Biochemist: The target is a Gfo/Idh/MocA-like oxidoreductase N-terminal domain-containing protein, possibly just one domain of it: MKKMKEITVAIIGCGRIAQRHAQHINNTEGLNLVAVCDIDENKAKELGAEYSVPHIKNAGDLFKIEDIDVVAICTPNGHHAEHSISALKAGKHVLCEKPMAISVHDCGEMIKTAEKYNKRLFVIKQNRFNPPVAAVKKAIEEIN

The starting binder is a nanobody: EVQLVESGGGLVQAGGSLRLSCVASGITIGKSSLAWYRQPPGNERDWVATINEGFTMYADSVKGRFTVSRDNAKNTLYLQMNSLEPEDTATYYCWDLTIDIWGQGTLVTVSS

The two are predicted to dock like this:
Amino acid sequence: MKKMKEITVAIIGCGRIAQRHAQHINNTEGLNLVAVCDIDENKAKELGAEYSVPHIKNAGDLFKIEDIDVVAICTPNGHHAEHSISALKAGKHVLCEKPMAISVHDCGEMIKTAEKYNKRLFVIKQNRFNPPVAAVKKAIEEIN
Amino acid sequence: EVQLVESGGGLVQAGGSLRLSCVASGITIGKSSLAWYRQPPGNERDWVATINEGFTMYADSVKGRFTVSRDNAKNTLYLQMNSLEPEDTATYYCWDLTIDIWGQGTLVTVSS
């Protein structure tokens, strides 16, 4: 039997920066990249093929997948709040690309939603090598 | 020549079952990441299920009703479809995610 307990991660937003996050996740022990998502199907297919994972067009459908534990938000900045809030409400932990949101109000709503649904919200900084994946791994260990 | 060939589609009543097969030739599927997608009439292809070594994952719309599996000795990927609904009507494609090769598809029609 080769099944191992891993934390499953999906990426939303398959633009240029998503490549680095996919590589980072793939290189992190205990994490498993399981899906990628973008409304631009070609971008999603291209990234998915590189990591041998399915591509999904609709973010709402992605959030419904029970087997996904964590969603990495790499969409354009104006969509960070919307996607993060939807993922948190669906029971997913969130890794959100910097900036968290484009307004203070939206940042507040994201934090309130994370607290309400008892899920973690982390911000990823592109200009530093930061293993946000280690923080997600610690959060999962709190369940044991 | 690398080929994936789907079969097992057909007409079935709502509530019924079908088992789709995808036979691979020219490659060994044992360690590949493999998926089923479906294309409903007039719509885009949607992801249905994925299997790789030690992991399976399903779209919410099919979870609990569909089971993906493979038989490495027969070099075949399967999709067992139970409790079929008219909304499951589509052409079903298997896809080797590792080498980015699709089959030609097999049509499933679920009547009410």

Where do they meet?

Structural biologist: Mainly along the target loop from Ser52 to Lys57. Numbering is sequential in each chain, with no antibody scheme. The binder's Ser33 and Tyr37 hydrogen-bond to that loop's backbone, while its Trp47, Thr50 and Leu97 surround target Pro54. Binder Phe55 and Met57 cover target Val34, and salt bridges reach the target's Lys45, Lys57, Glu66 and Asp67. All structures and binding effects here are computed by a model, not measured.

Biochemist: What does F55K do?

Structural biologist: It makes a poorer predicted binder. In CDR2, Phe55 rests against target Thr8 and Val34, whereas lysine only grazes Glu6. Binder Trp102 gains contact with target His55, but that apparently cannot replace the ring's nonpolar packing.

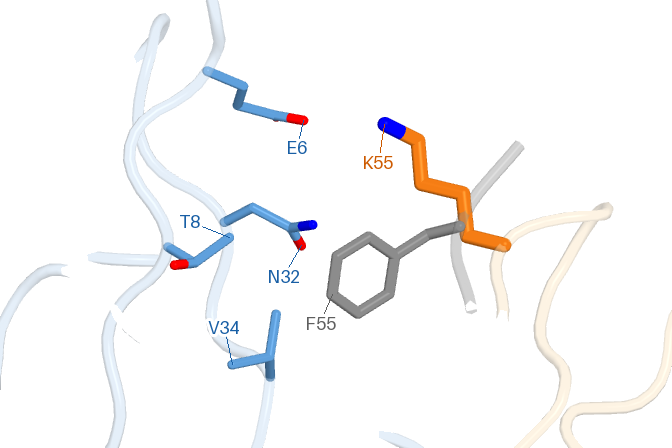
F55K near target Glu6, Thr8, Asn32 and Val34, with the old side chain gray, the new one orange and target residues blue. The close-ups each come from a single predicted structure, whose polar contacts are dashed; some don't hold up in repeat predictions, and the text doesn't count them.

Biochemist: And G54S+T56I+W95H?

Structural biologist: That mutant ranks higher and becomes the best design so far. In CDR2, the new Ser54 brushes target Asn32, and position 56 stays marginal against Asp67. In CDR3, His95 gives up tryptophan's packing against target Lys45 and most of it against His55. Meanwhile binder Thr98 gains a hydrogen bond to target Ser52, and binder Asp100 settles against Lys45. No single mutation can be credited.

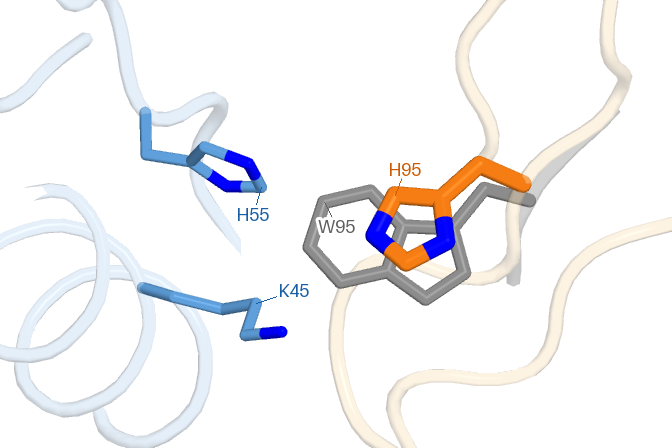
W95H beside target Lys45 and His55.

Biochemist: What if N52K+S54T+L97Y is added to that?

Structural biologist: It ranks far lower. Binder Lys52 hydrogen-bonds to the backbone of target Tyr51, but Thr54 has no steady partner, and binder Asp100 loses its packing against Lys45. In CDR3, Tyr97 covers target Ser52, Val53 and Pro54 just as leucine does. These contacts don't explain so large a drop.

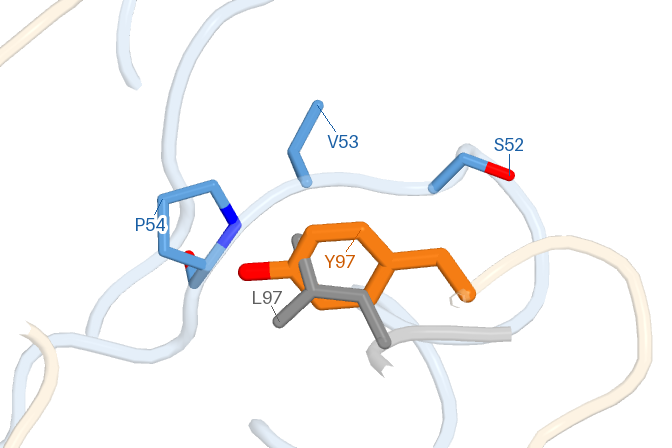
L97Y beside target Ser52, Val53 and Pro54.

Biochemist: How about T98L alone?

Structural biologist: It is predicted to diminish binding sharply. Leucine has no hydroxyl to keep Thr98's hydrogen bond with target Ser52, and merely skims that residue and Ala49. Binder Ser33 also loses its packing there, which suggests the polar contact helps seat the loop.

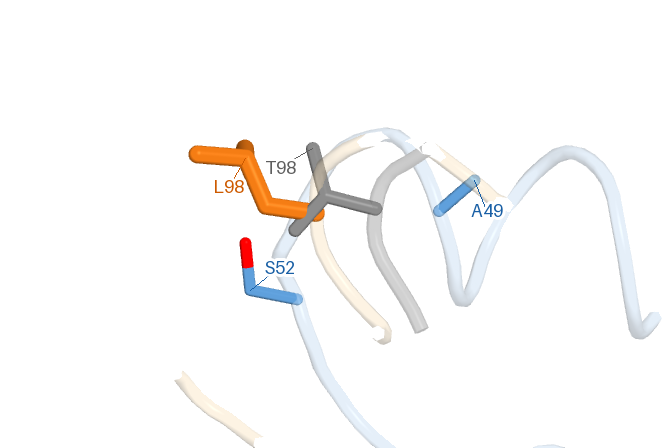
T98L near target Ala49 and Ser52.

Biochemist: And S54R?

Structural biologist: It is predicted to boost binding, and is carried forward. Where serine just reaches target Asn32, arginine hydrogen-bonds to it and to the backbones of Leu33 and Tyr51. Binder Phe55 also gains packing against target Val53. Arginine's length and multiple donors probably let it bridge groups that serine cannot span.

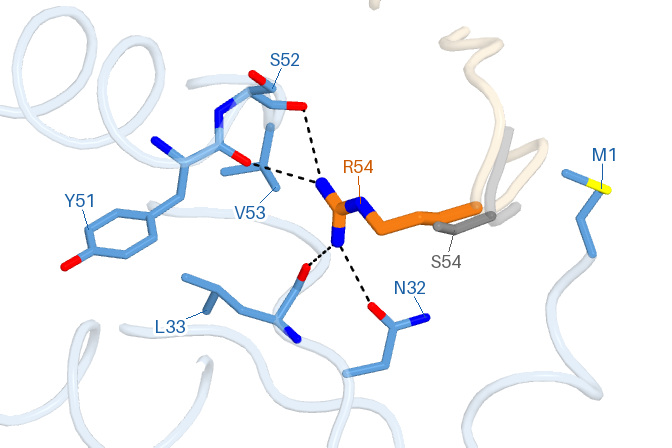
S54R with target Asn32, Leu33, Tyr51 and Val53.

Biochemist: What happens with R54N+F55E+L97E?

Structural biologist: That mutant is far less likely to bind, by the model, which cannot place it reliably. It replaces the bridging arginine and puts carboxylates where Phe55 and Leu97 cover target valines and proline. Burying those charges would plausibly be costly.

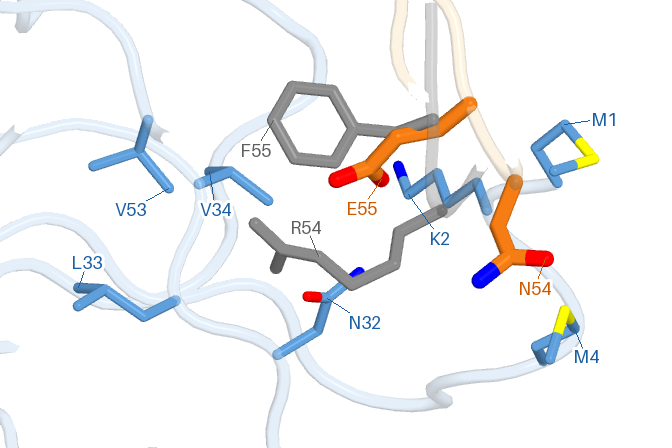
F55E and R54N, laid onto the earlier design's pose, near target Asn32, Leu33, Val34 and Val53.

Biochemist: And M57N+H95L+L97N?

Structural biologist: It ranks far lower, with no dependable binding geometry. Beforehand, Met57 lies against target Val34, Ile65 and Asp67, and Leu97 against the central loop, while His95 makes little contact. Losing two hydrophobic side chains is a likely cause, though the mutations aren't separated.

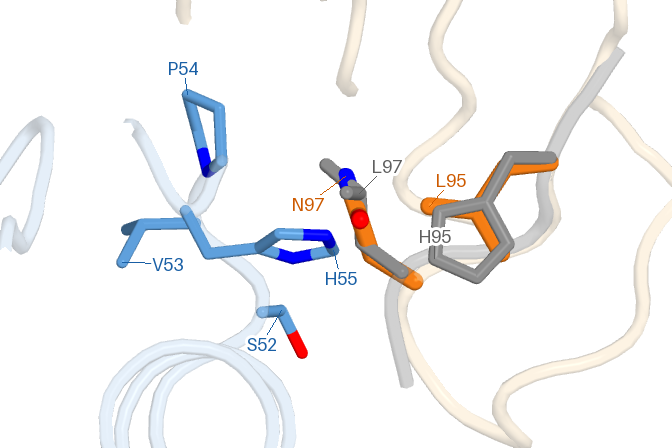
L97N and H95L, overlaid on the earlier design's pose, with target Ser52, Val53, Pro54 and His55.

Biochemist: How does T50K+R54K+T98I fare?

Structural biologist: It is a much poorer predicted binder, and its placement is uncertain. Lys54 keeps arginine's charge but lacks its branched donor group, Ile98 removes the hydroxyl facing target Ser52, and Lys50 puts a charge where threonine meets target Pro54. Any of these could contribute.

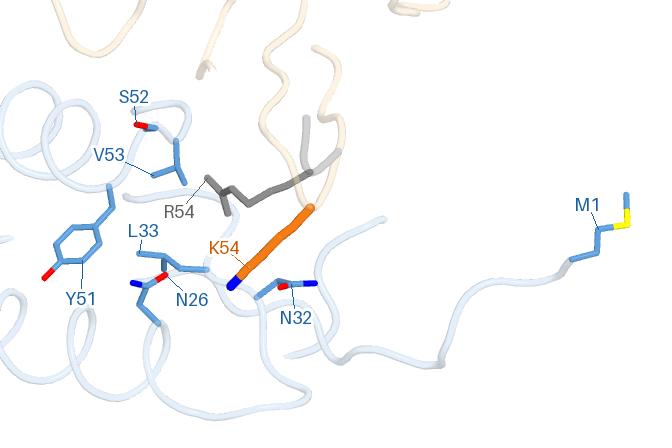
R54K with target Asn32, Leu33 and Tyr51.

Biochemist: What about F55Y?

Structural biologist: It is predicted to be very damaging. Tyrosine keeps target Val34 but trades Val53 for Asn32. Binder Arg54 gains a salt bridge to target Glu6, yet binder Ser33 and Thr50 lose their hold on target Ser52 and Pro54. Accommodating the extra hydroxyl seems to disturb the central interface.

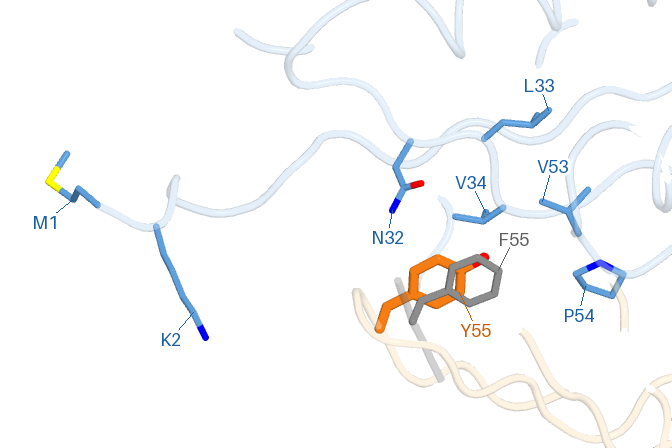
F55Y among target Asn32, Val34, Val53 and Pro54.

Biochemist: And Y58H?

Structural biologist: It ranks about the same, so Tyr58 stays. Either ring at this CDR2 position makes only glancing contact with target Ile65, so there is probably little to gain or lose.

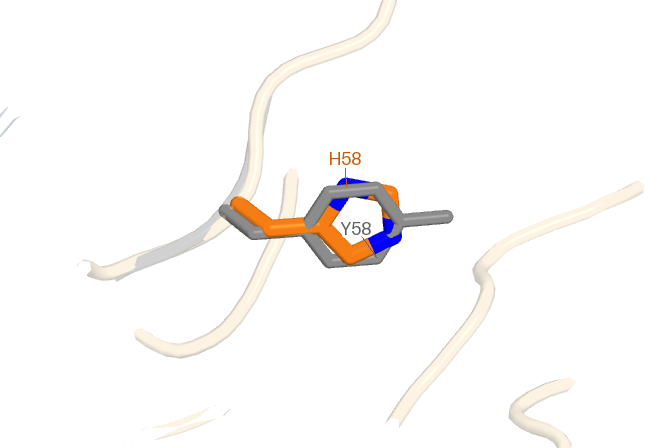
Y58H, with no target residue close enough to be drawn.

Biochemist: What does S33H+L97F+T98S do?

Structural biologist: It greatly diminishes predicted binding. In CDR1, His33 still touches target Ser52 but lacks serine's hydrogen bond to its backbone. Ser98 also loses its bond to that residue, despite retaining a hydroxyl. Phe97 keeps leucine's partners, while binder Phe55 leaves target Val53. The lost hydrogen bonds may be the main cost.

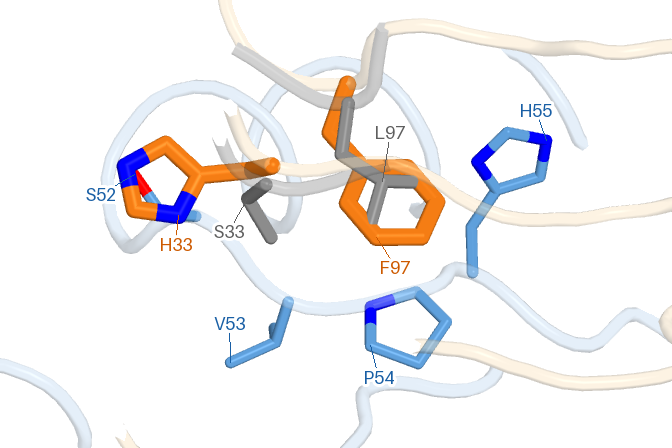
L97F and S33H beside target Ser52, Val53, Pro54 and His55.

Biochemist: And D100G?

Structural biologist: It is predicted to be tolerated, with no gain, and isn't kept. Asp100 in CDR3 forms a salt bridge with target Lys45, which glycine hardly contacts. That ion pair seems to add little, perhaps because water competes for both charges.

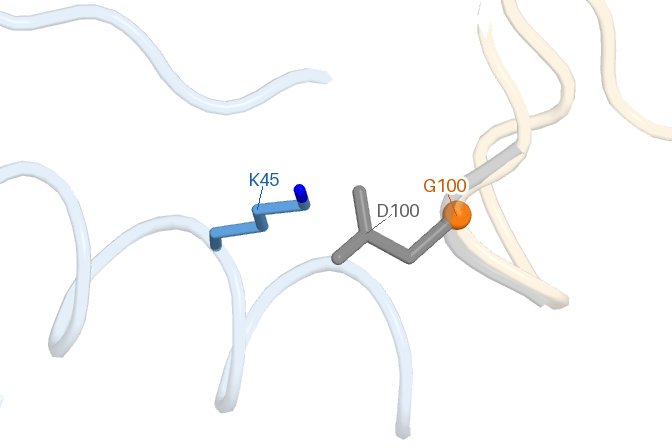
D100G beside target Lys45.

Biochemist: How about N52E+Y58D+H95N?

Structural biologist: By the model, it is much less likely to bind, and no trustworthy complex emerges. The original residues only brush target Ser52, Ile65 and His55, respectively, so lost contacts explain little. The two added negative charges may be unfavorable.

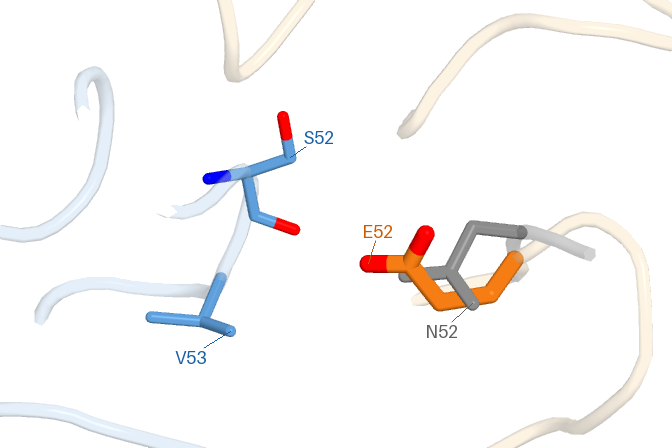
N52E, placed on the earlier design's pose, near target Ser52 and Val53.

Biochemist: And D100E?

Structural biologist: The ranking is essentially unchanged, and Asp100 stays. Glutamate leans against target Ala49 instead of pairing with Lys45, again suggesting that the salt bridge is dispensable.

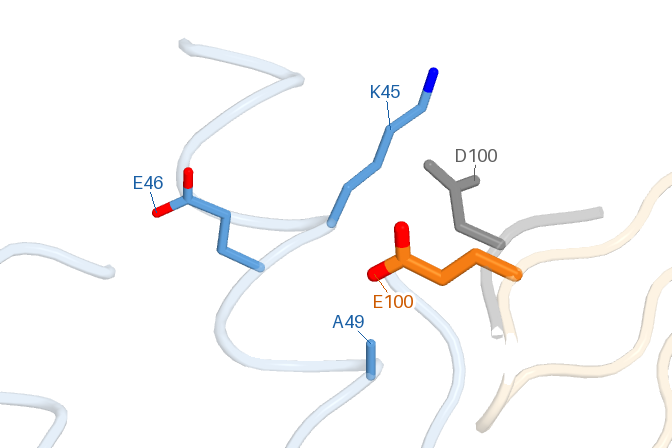
D100E near target Lys45, Glu46 and Ala49.

Biochemist: What about N52D?

Structural biologist: It ranks far lower. Binder Asn52 lightly touches target Ser52, while aspartate has no steady contact. Binder Ser33 loses its hydrogen bond and packing with that serine, and Arg54 its bond to the target's Leu33 backbone. A negative charge near backbone carbonyls may unsettle the neighboring network.

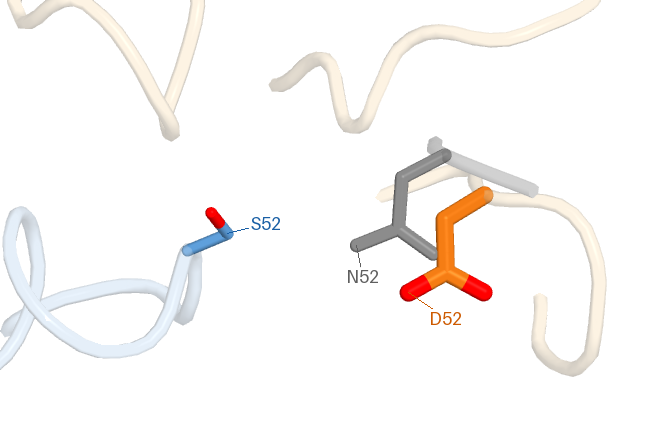
N52D near target Ser52.

Biochemist: And T50V+E53G+R54Y?

Structural biologist: That is a far poorer predicted binder. Val50 preserves the contact with target Pro54, and binder position 53 has no steady partner either way. Tyr54 makes none of arginine's hydrogen bonds, and Phe55 loses target Val53. Arginine's removal is the likeliest cause, although it isn't isolated here.

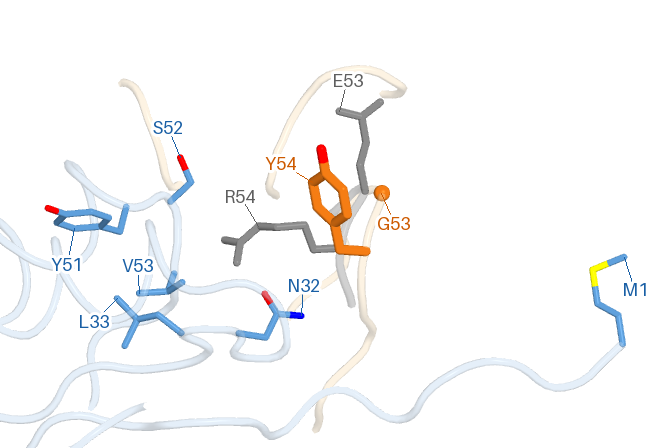
R54Y and E53G with target Asn32, Leu33, Tyr51 and Val53.

Biochemist: How does F55T fare?

Structural biologist: It ranks lower. Threonine hydrogen-bonds to target Asn32 but gives up Val34 and Val53. Binder Arg54 swaps the target's Leu33 and Tyr51 backbones for Glu6 and the Leu31 backbone. Binder Thr98 loses its bond to target Ser52, and binder Glu44 nears the like-charged target Glu41. The new polar contacts apparently fail to compensate.

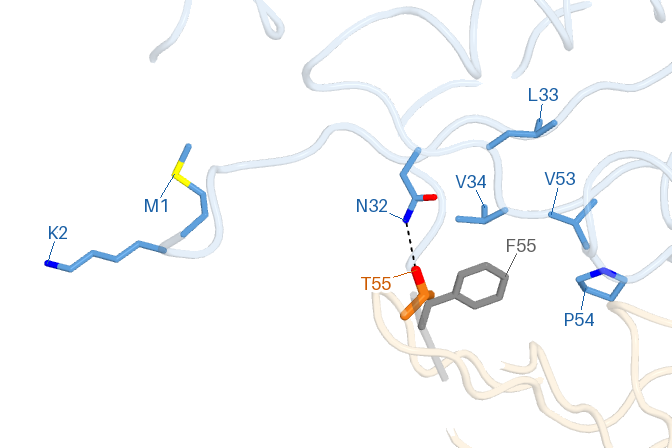
F55T among target Asn32, Leu33, Val34 and Val53.

Biochemist: And D100L?

Structural biologist: It is predicted to be tolerated, without improving on the best design so far. Leucine replaces the salt bridge with packing against target Lys45 and Ala49. Binder Leu97 and Trp102 lose their packing against target Ser52 and His55, at no evident net cost.

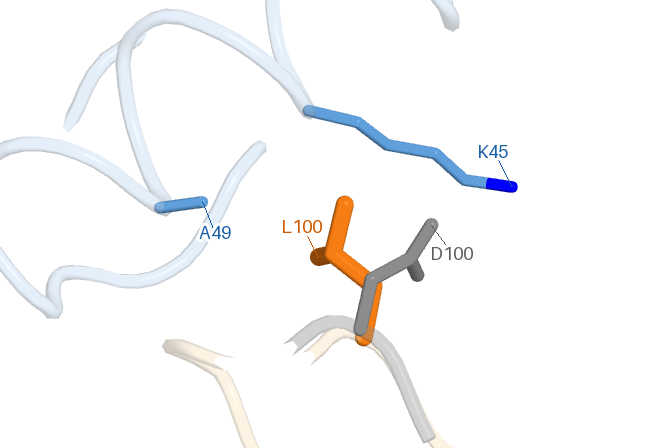
D100L beside target Lys45 and Ala49.

Biochemist: Which design is best overall?

Structural biologist: The one carrying G54R+T56I+W95H relative to the start, a better predicted binder with a confidently modelled interface: EVQLVESGGGLVQAGGSLRLSCVASGITIGKSSLAWYRQPPGNERDWVATINERFIMYADSVKGRFTVSRDNAKNTLYLQMNSLEPEDTATYYCHDLTIDIWGQGTLVTVSS

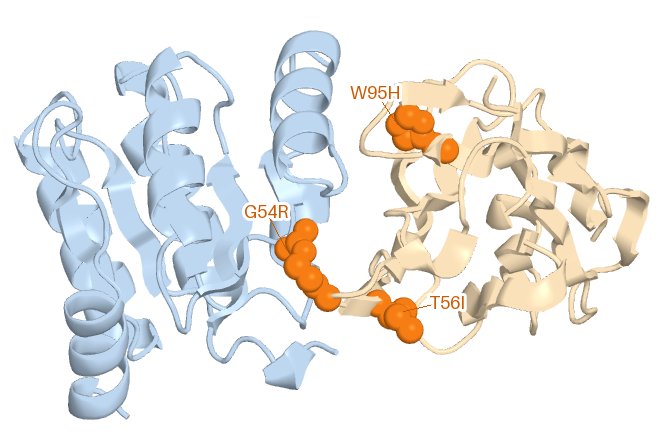
The whole final complex, with the target pale blue, the binder pale orange and side chains that differ from the start as orange spheres.

Biochemist: So what does this target want from a binder?

Structural biologist: The predictions favor nonpolar cover over target Val34, Val53 and Pro54, bordered by hydrogen bonds. The clearest binder preferences are arginine at 54, reaching target Asn32 and nearby backbone; phenylalanine at 55, over the valines; threonine at 98, bonding to target Ser52; and neutral asparagine over aspartate at 52.

Keeping binder Ser33, Thr50, Met57 and Leu97 also looks sensible, though they change only in combined mutants. Framework Tyr37 and Trp47 hold the central loop in the model, but are never varied. Position 100 is permissive, and 58 accepts histidine.

The predictions argue against polar replacements at 55, even tyrosine, against negative charge at 52, and against a bulky hydrophobic residue at 98. They also tend to disfavor changes that break the hydrogen bonds to target Ser52, even when new contacts form elsewhere.